Side-chain chemistry at a nanobody interface with a bacterial DUF86 domain-containing protein

The site on this bacterial DUF86 domain-containing protein poses a mixed chemical problem. Its helices and loops present aliphatic and aromatic side chains alongside charges, hydroxyls and backbone groups. A binder must cover the nonpolar surface while compensating the polar groups for the water it displaces. The binder examined here is a nanobody of 118 residues.

Target sequence: MNEVLFRKLERLKEEVIYLEKNKAKFLKTLQASADIKKMAERSVYLCAEITLDIADMVIAIKGLPKPSTYSDSIYKLGDYKIVPKSFARSIIYIAGLRNFLAHDYQIDTSDNLRIFLKSGLSDIKRFIGYIEKL

Starting nanobody: QVQLVESGGGMVQPGGSLRLSCAASGFTFEYYMMSWVRRAPGKGPEWVSTIFAHSRWINYADSVKGRFTISRDNAKNTLYLQMNSLKPEDTALYYCAADLSRGLLFHWGQGTQVTVSS

Here is the predicted structure of the unmutated complex.
Amino acid sequence: MNEVLFRKLERLKEEVIYLEKNKAKFLKTLQASADIKKMAERSVYLCAEITLDIADMVIAIKGLPKPSTYSDSIYKLGDYKIVPKSFARSIIYIAGLRNFLAHDYQIDTSDNLRIFLKSGLSDIKRFIGYIEKL
Amino acid sequence: QVQLVESGGGMVQPGGSLRLSCAASGFTFEYYMMSWVRRAPGKGPEWVSTIFAHSRWINYADSVKGRFTISRDNAKNTLYLQMNSLKPEDTALYYCAADLSRGLLFHWGQGTQVTVSS
Repeated sequence: MNEVLFRKLERLKEEVIYLEKNKAKFLKTLQASADIKKMAERSVYLCAEITLDIADMVIAIKGLPKPSTYSDSIYKLGDYKIVPKSFARSIIYIAGLRNFLAHDYQIDTSDNLRIFLKSGLSDIKRFIGYIEKL
Repeated sequence: QVQLVESGGGMVQPGGSLRLSCAASGFTFEYYMMSWVRRAPGKGPEWVSTIFAHSRWINYADSVKGRFTISRDNAKNTLYLQMNSLKPEDTALYYCAADLSRGLLFHWGQGTQVTVSS
């Protein structure tokens, strides 16, 4: 495994562990505490960004066409059978999520964070599993 | 070539309704988060609503929540905004926006005018 890819995978696992450890606290207090919301936003953003970085890196390592957008990065993983096509489509929302969290702090992100905490972490763990088998 | 064409605007009385449409072409519509943004006279752009790819996640600005409904039809490459209980404060040029970049590049349509006046 490429050394930089390995380090990115380890960093992503650290964020998953952090979010899993704090999931119950975040789900309970997200609406009531701006500090908790900022902590959750930062970690979810990092999960999304590192996932997309890994997708881009795998595409580059395999000598595949350079993706033009974050959604294209995820699409290419499926189209070139690096992950199952249906799985790639199920995680395309990660591209939107990363951009949504990066570009507009006026928006109440609480529902996105709750959904990610409840179901998105399993998507990230499945993604890690596919990349480790390469 | 990416194109976004808004339609459905017009003049309406307070309390009325309008349905905006945005026809998209030149990209794989179903893979991208889509937004509505509006610009009132003399003001900067204001985010209105966002719908994520595959219609799983939807967000609204507080000023429109409960009154506006965003939706999309991926088979028709079309974004919609159903606007109910319209107020004079909703008067603006409404734009369809697509986040097609790795950063700051948003693609915008030409906009459709909504005017709410008594």

All structures and changes in binding are computed predictions, not measurements. Numbering runs sequentially along each chain and follows no antibody convention. Each trial makes one replacement in the baseline, the best design at that point.

1. In this model, Y32→H in CDR1 appears to leave the nanobody far better at binding the target. Like the tyrosine, the histidine hydrogen bonds to target T69 and lies against T69 and S71. Elsewhere, binder H54 gains contact with target I92, and the backbone of binder S101 bonds to target N99. The smaller ring may let neighboring loops settle closer, although its own contacts do not explain the gain. H32 enters the baseline.

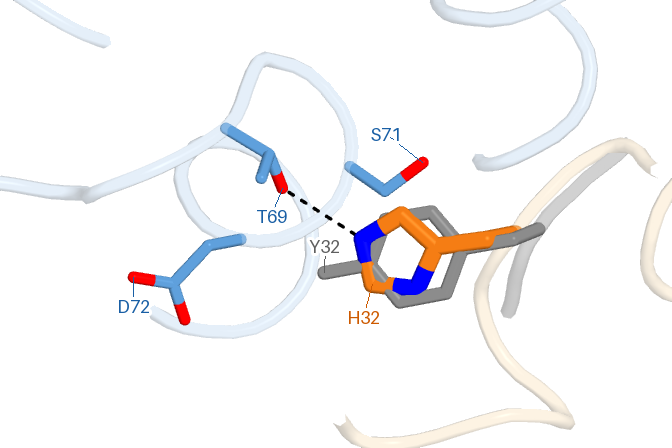
Y32→H beside target T69, S71 and D72, with the old side chain gray, the new one orange and target residues blue. The close-ups each come from a single predicted structure, whose polar contacts are dashed; the text counts only contacts that most of the models share.

2. The model suggests that A53→L in CDR2 leaves affinity far lower than before. Alanine only grazes target I92 and Y93, whereas leucine presses against I92. The contacts just gained by binder H54 and S101 disappear, suggesting that the extra bulk disturbs the seating of the loops. A53 stays.

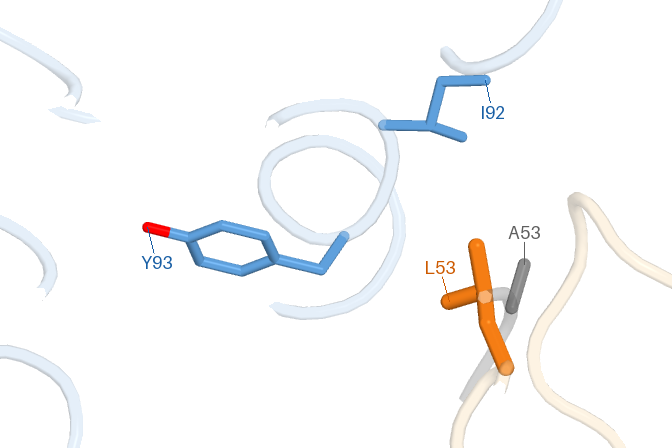
A53→L beside target I92 and Y93.

3. The F52→L variant, altered in CDR2, is predicted to bind far less tightly than the baseline. Phenylalanine spans target Y93, G96, L97 and F100, while leucine reaches only G96 and L97. Binder H32 also loses target T69, and framework W47 loses target F100, although the backbone of binder G103 gains a bond to target H103. Glycine leaves a shallow hollow on a helix, and a broad ring probably covers the one at G96 better. F52 is retained.

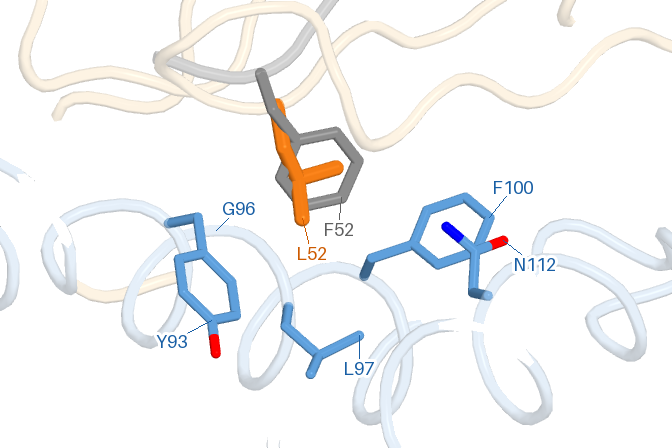
F52→L with target Y93, G96, L97, F100 and N112.

4. For Y31→M in CDR1, the computed verdict is inconsequential. Methionine keeps the backbone hydrogen bond to target S71 and the contact with Y75, exchanging target I92 for D72. A bond made through the main chain needs no particular side chain, which may account for the tolerance. The baseline keeps Y31.

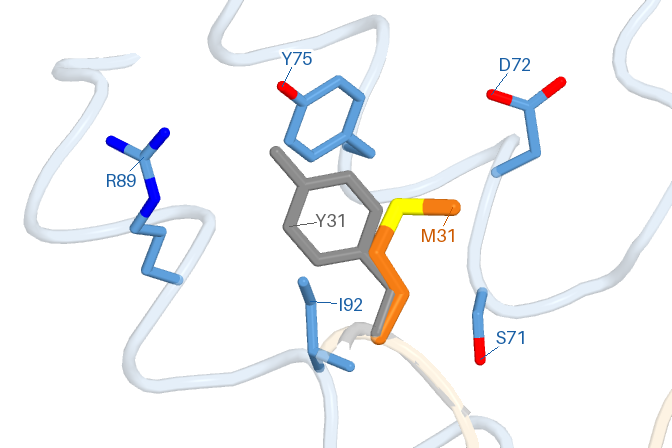
Y31→M near target S71, D72, Y75 and I92.

5. Following F52→V, the modelled complex is far less stable. The nanobody shifts on the target, and valine meets only target I92 in place of the stretch from Y93 to F100. Binder M33 and T50 both lose target F100, and binder H32 loses target S71. As with leucine, a smaller aliphatic group seems unable to support the arrangement built around the ring. F52 again stays.

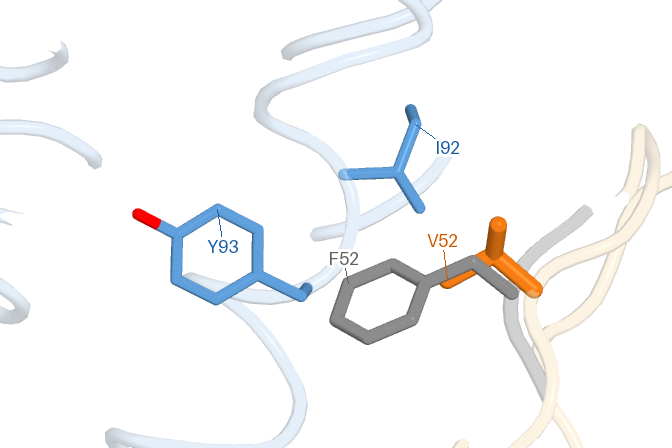
F52→V near target I92 and Y93, with the old binder superimposed on the new pose.

6. R102→W in CDR3 is predicted to be strongly unfavorable for binding. Arginine forms a salt bridge with target D56, hydrogen bonds to S73 and the backbone of P67 and T69, and runs along T69 and Y70. The tryptophan variant cannot be placed reliably, so its contacts are unknown. The rigid, bulky indole may simply not fit beside this target loop. The baseline is unchanged.

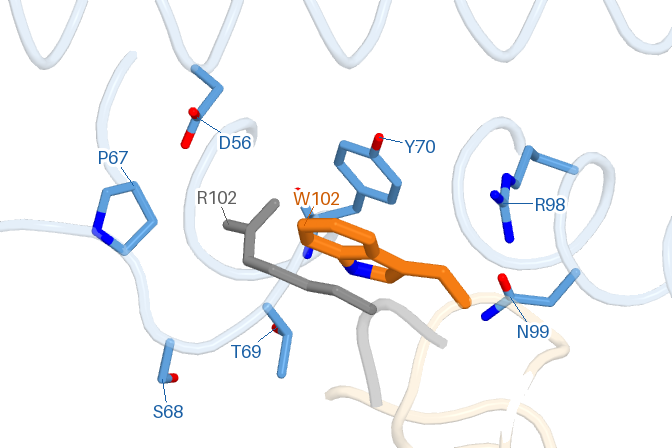
R102→W with target D56, P67, S68, T69 and Y70.

7. In this model, N59→H in CDR2 appears to make the nanobody a worse binder. Both residues touch target F100 and hydrogen bond to N112, so the differences lie elsewhere. Binder R56 gains target Y93, but binder W47, H54 and S101 lose their respective contacts with target F100, I92 and N99. Accommodating the larger imidazole may disturb the wider fit. N59 is kept.

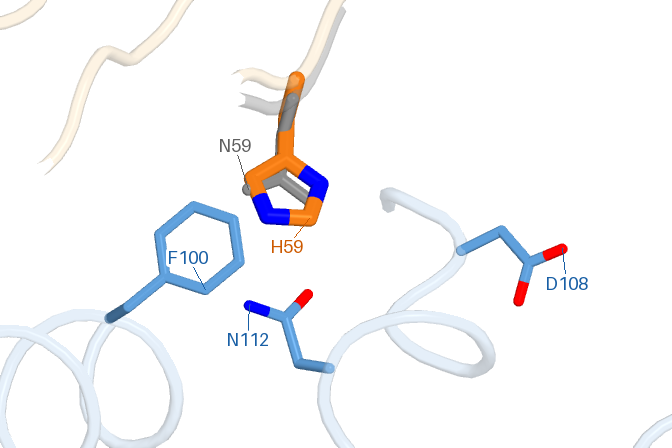
N59→H beside target F100, D108 and N112.

8. The model suggests that H54→Y in CDR2 raises affinity. Histidine hydrogen bonds to target R89 and touches I92; tyrosine gives up that bond and rests against both residues. Binder Y31 also gains contact with target S71 and D72, including a hydrogen bond to the latter. The larger ring plausibly offers more surface to the isoleucine and to the long arginine side chain. Y54 joins H32 in the baseline.

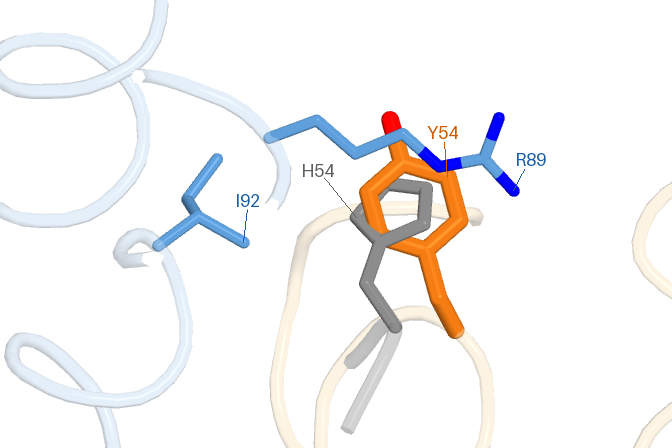
H54→Y beside target R89 and I92.

9. With A53→L repeated next to the new Y54, the variant is predicted to bind far less tightly than the baseline. Leucine again turns a marginal contact with target I92 into a full one. Binder Y31 loses its newly acquired contacts, while binder F106 gains target Y105. A large penalty in both backgrounds suggests that there is little room here, and A53 remains.

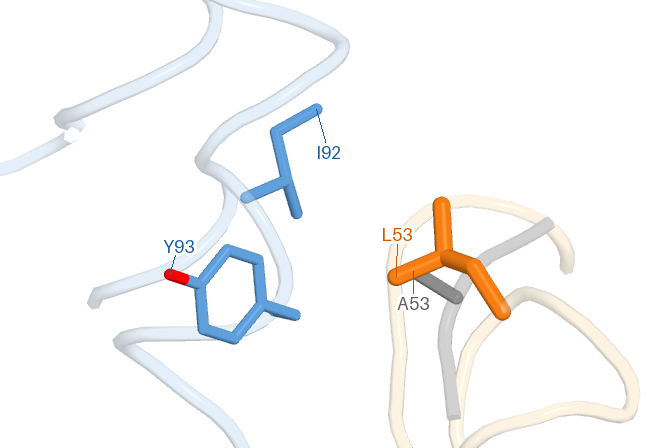
A53→L with target I92 and Y93.

10. The computed effect of R102→K is inconsequential. Lysine preserves the salt bridge to target D56, the bond to the P67 backbone and the contacts with T69 and Y70. The hydrogen bonds to target S73 and Y70 are lost at little apparent cost, perhaps because another long, flexible cation follows the same loop adequately. R102 stays.

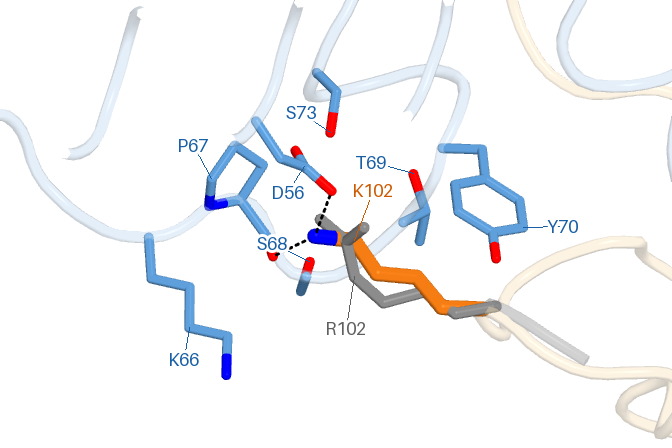
R102→K with target D56, P67, T69, Y70 and S73.

11. Following F106→E in CDR3, the modelled complex is about equally stable. Phenylalanine leans on target H103, whereas glutamate finds no persistent partner. That a charge can replace an aromatic ring so cheaply suggests a peripheral position with access to water. The replacement is not carried forward.

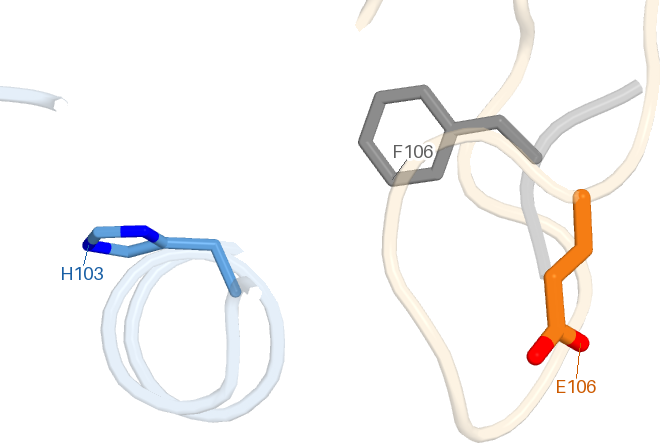
F106→E beside target H103.

12. W57→M in CDR2 is predicted to be favorable for binding. Methionine contacts the same target residues as tryptophan: Y93, L97, N112 and I115. Neighboring binder R56 trades its hydrogen bond to the target S90 backbone for one to S119, and binder Y31 loses target D72. A flexible thioether may conform to this largely nonpolar patch better than a rigid indole, though the contacts alone do not establish this. M57 enters the baseline with H32 and Y54.

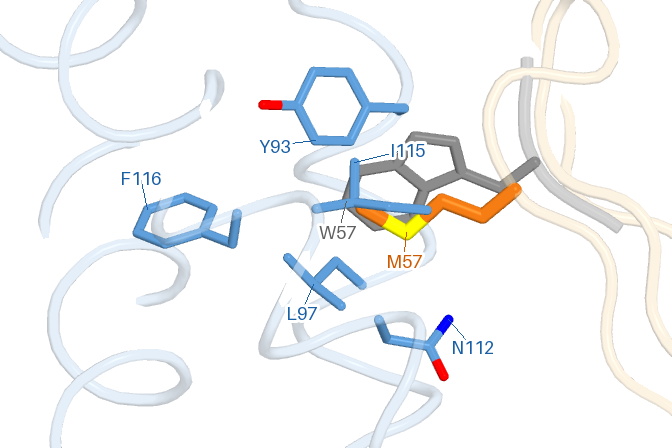
W57→M among target Y93, L97, N112, I115 and F116.

13. In this model, M33→F in CDR1 appears to weaken binding. Methionine lies over target G96 and F100; phenylalanine keeps G96 but meets Y105 instead of F100. Binder H32 also loses its close packing with target T69. The ring is presumably less able than the pliable methionine to fit alongside F100. M33 is retained.

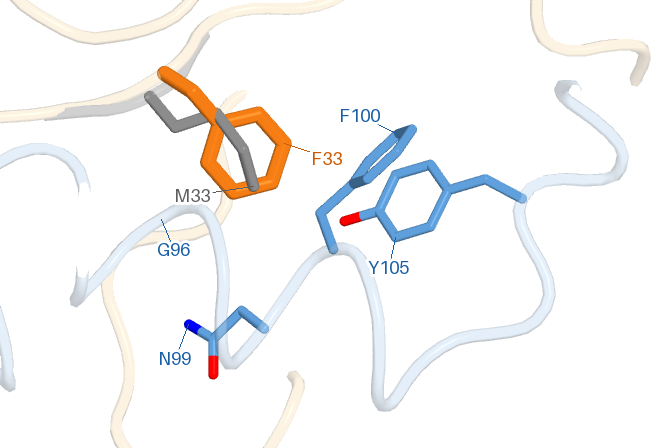
M33→F with target G96, N99, F100 and Y105.

14. The model suggests that Y31→T leaves affinity about where it was. Threonine keeps the backbone bond to target S71 and the contact with I92, but no longer reaches Y75. Together with the methionine result, this implies that the main chain matters more here than the aromatic ring. Y31 stays.

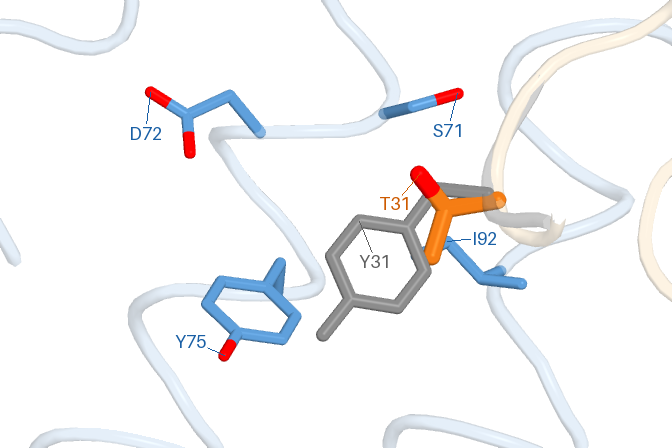
Y31→T near target S71, D72, Y75 and I92.

15. The R102→Y variant is expected to bind about as tightly as the baseline. Tyrosine gives up the salt bridge to target D56, yet still hydrogen bonds to S73 and the backbone of P67 and T69, and lies along P67 to Y70. Binder F52 gains target Y93, while binder L104 loses target A102. Positive charge therefore seems dispensable when a side chain otherwise complements this loop. The baseline keeps R102.

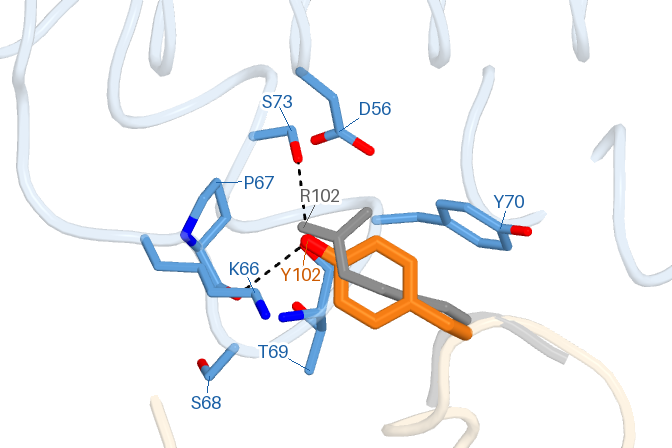
R102→Y with target D56, K66 to Y70, and S73.

16. F106→L is predicted to be neutral for binding. In this baseline, phenylalanine contacts target H103 and Y105, whereas leucine merely brushes Y105. As with glutamate, losing the ring costs little, which suggests that these contacts contribute weakly. F106 remains.

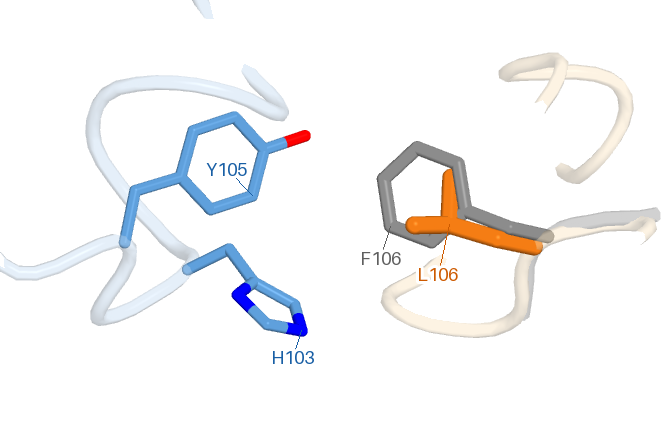
F106→L beside target H103 and Y105.

The best design overall carries Y32→H, H54→Y and W57→M. It is predicted to bind far better than the starting nanobody, and its interface is modelled with confidence.

Final nanobody: QVQLVESGGGMVQPGGSLRLSCAASGFTFEYHMMSWVRRAPGKGPEWVSTIFAYSRMINYADSVKGRFTISRDNAKNTLYLQMNSLKPEDTALYYCAADLSRGLLFHWGQGTQVTVSS

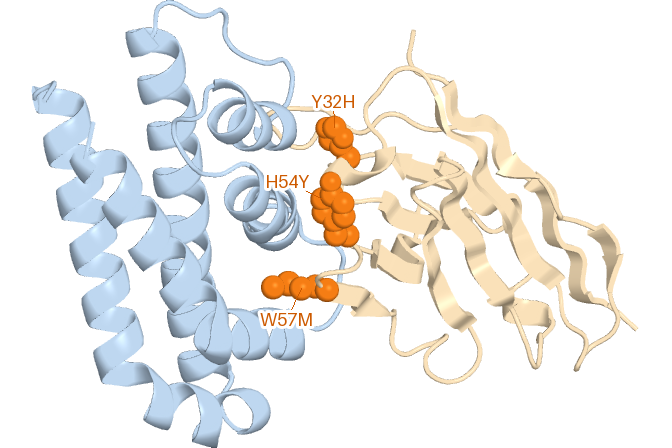
The whole final complex, with the target pale blue, the binder pale orange and side chains that differ from the start as orange spheres.

The predictions favor a binder that fits closely over the target helix from R89 to F100. On the nanobody, this means an aromatic F52 over target G96, L97 and F100, a tyrosine at 54 against target R89 and I92, and flexible methionines at 33 and 57 in preference to the larger rings compared with them. Among the polar contacts, histidine is favored over tyrosine at binder position 32, beside target T69 and S71, and asparagine over histidine at 59, facing target N112.

Binder position 102 appears to need a long side chain that can follow the target loop and hydrogen bond to its backbone, with arginine, lysine and tyrosine serving about equally. Binder positions 31 and 106 tolerate the replacements tried. The predictions argue against shrinking F52 to an aliphatic residue, enlarging A53 to leucine, and placing phenylalanine at 33 or tryptophan at 102.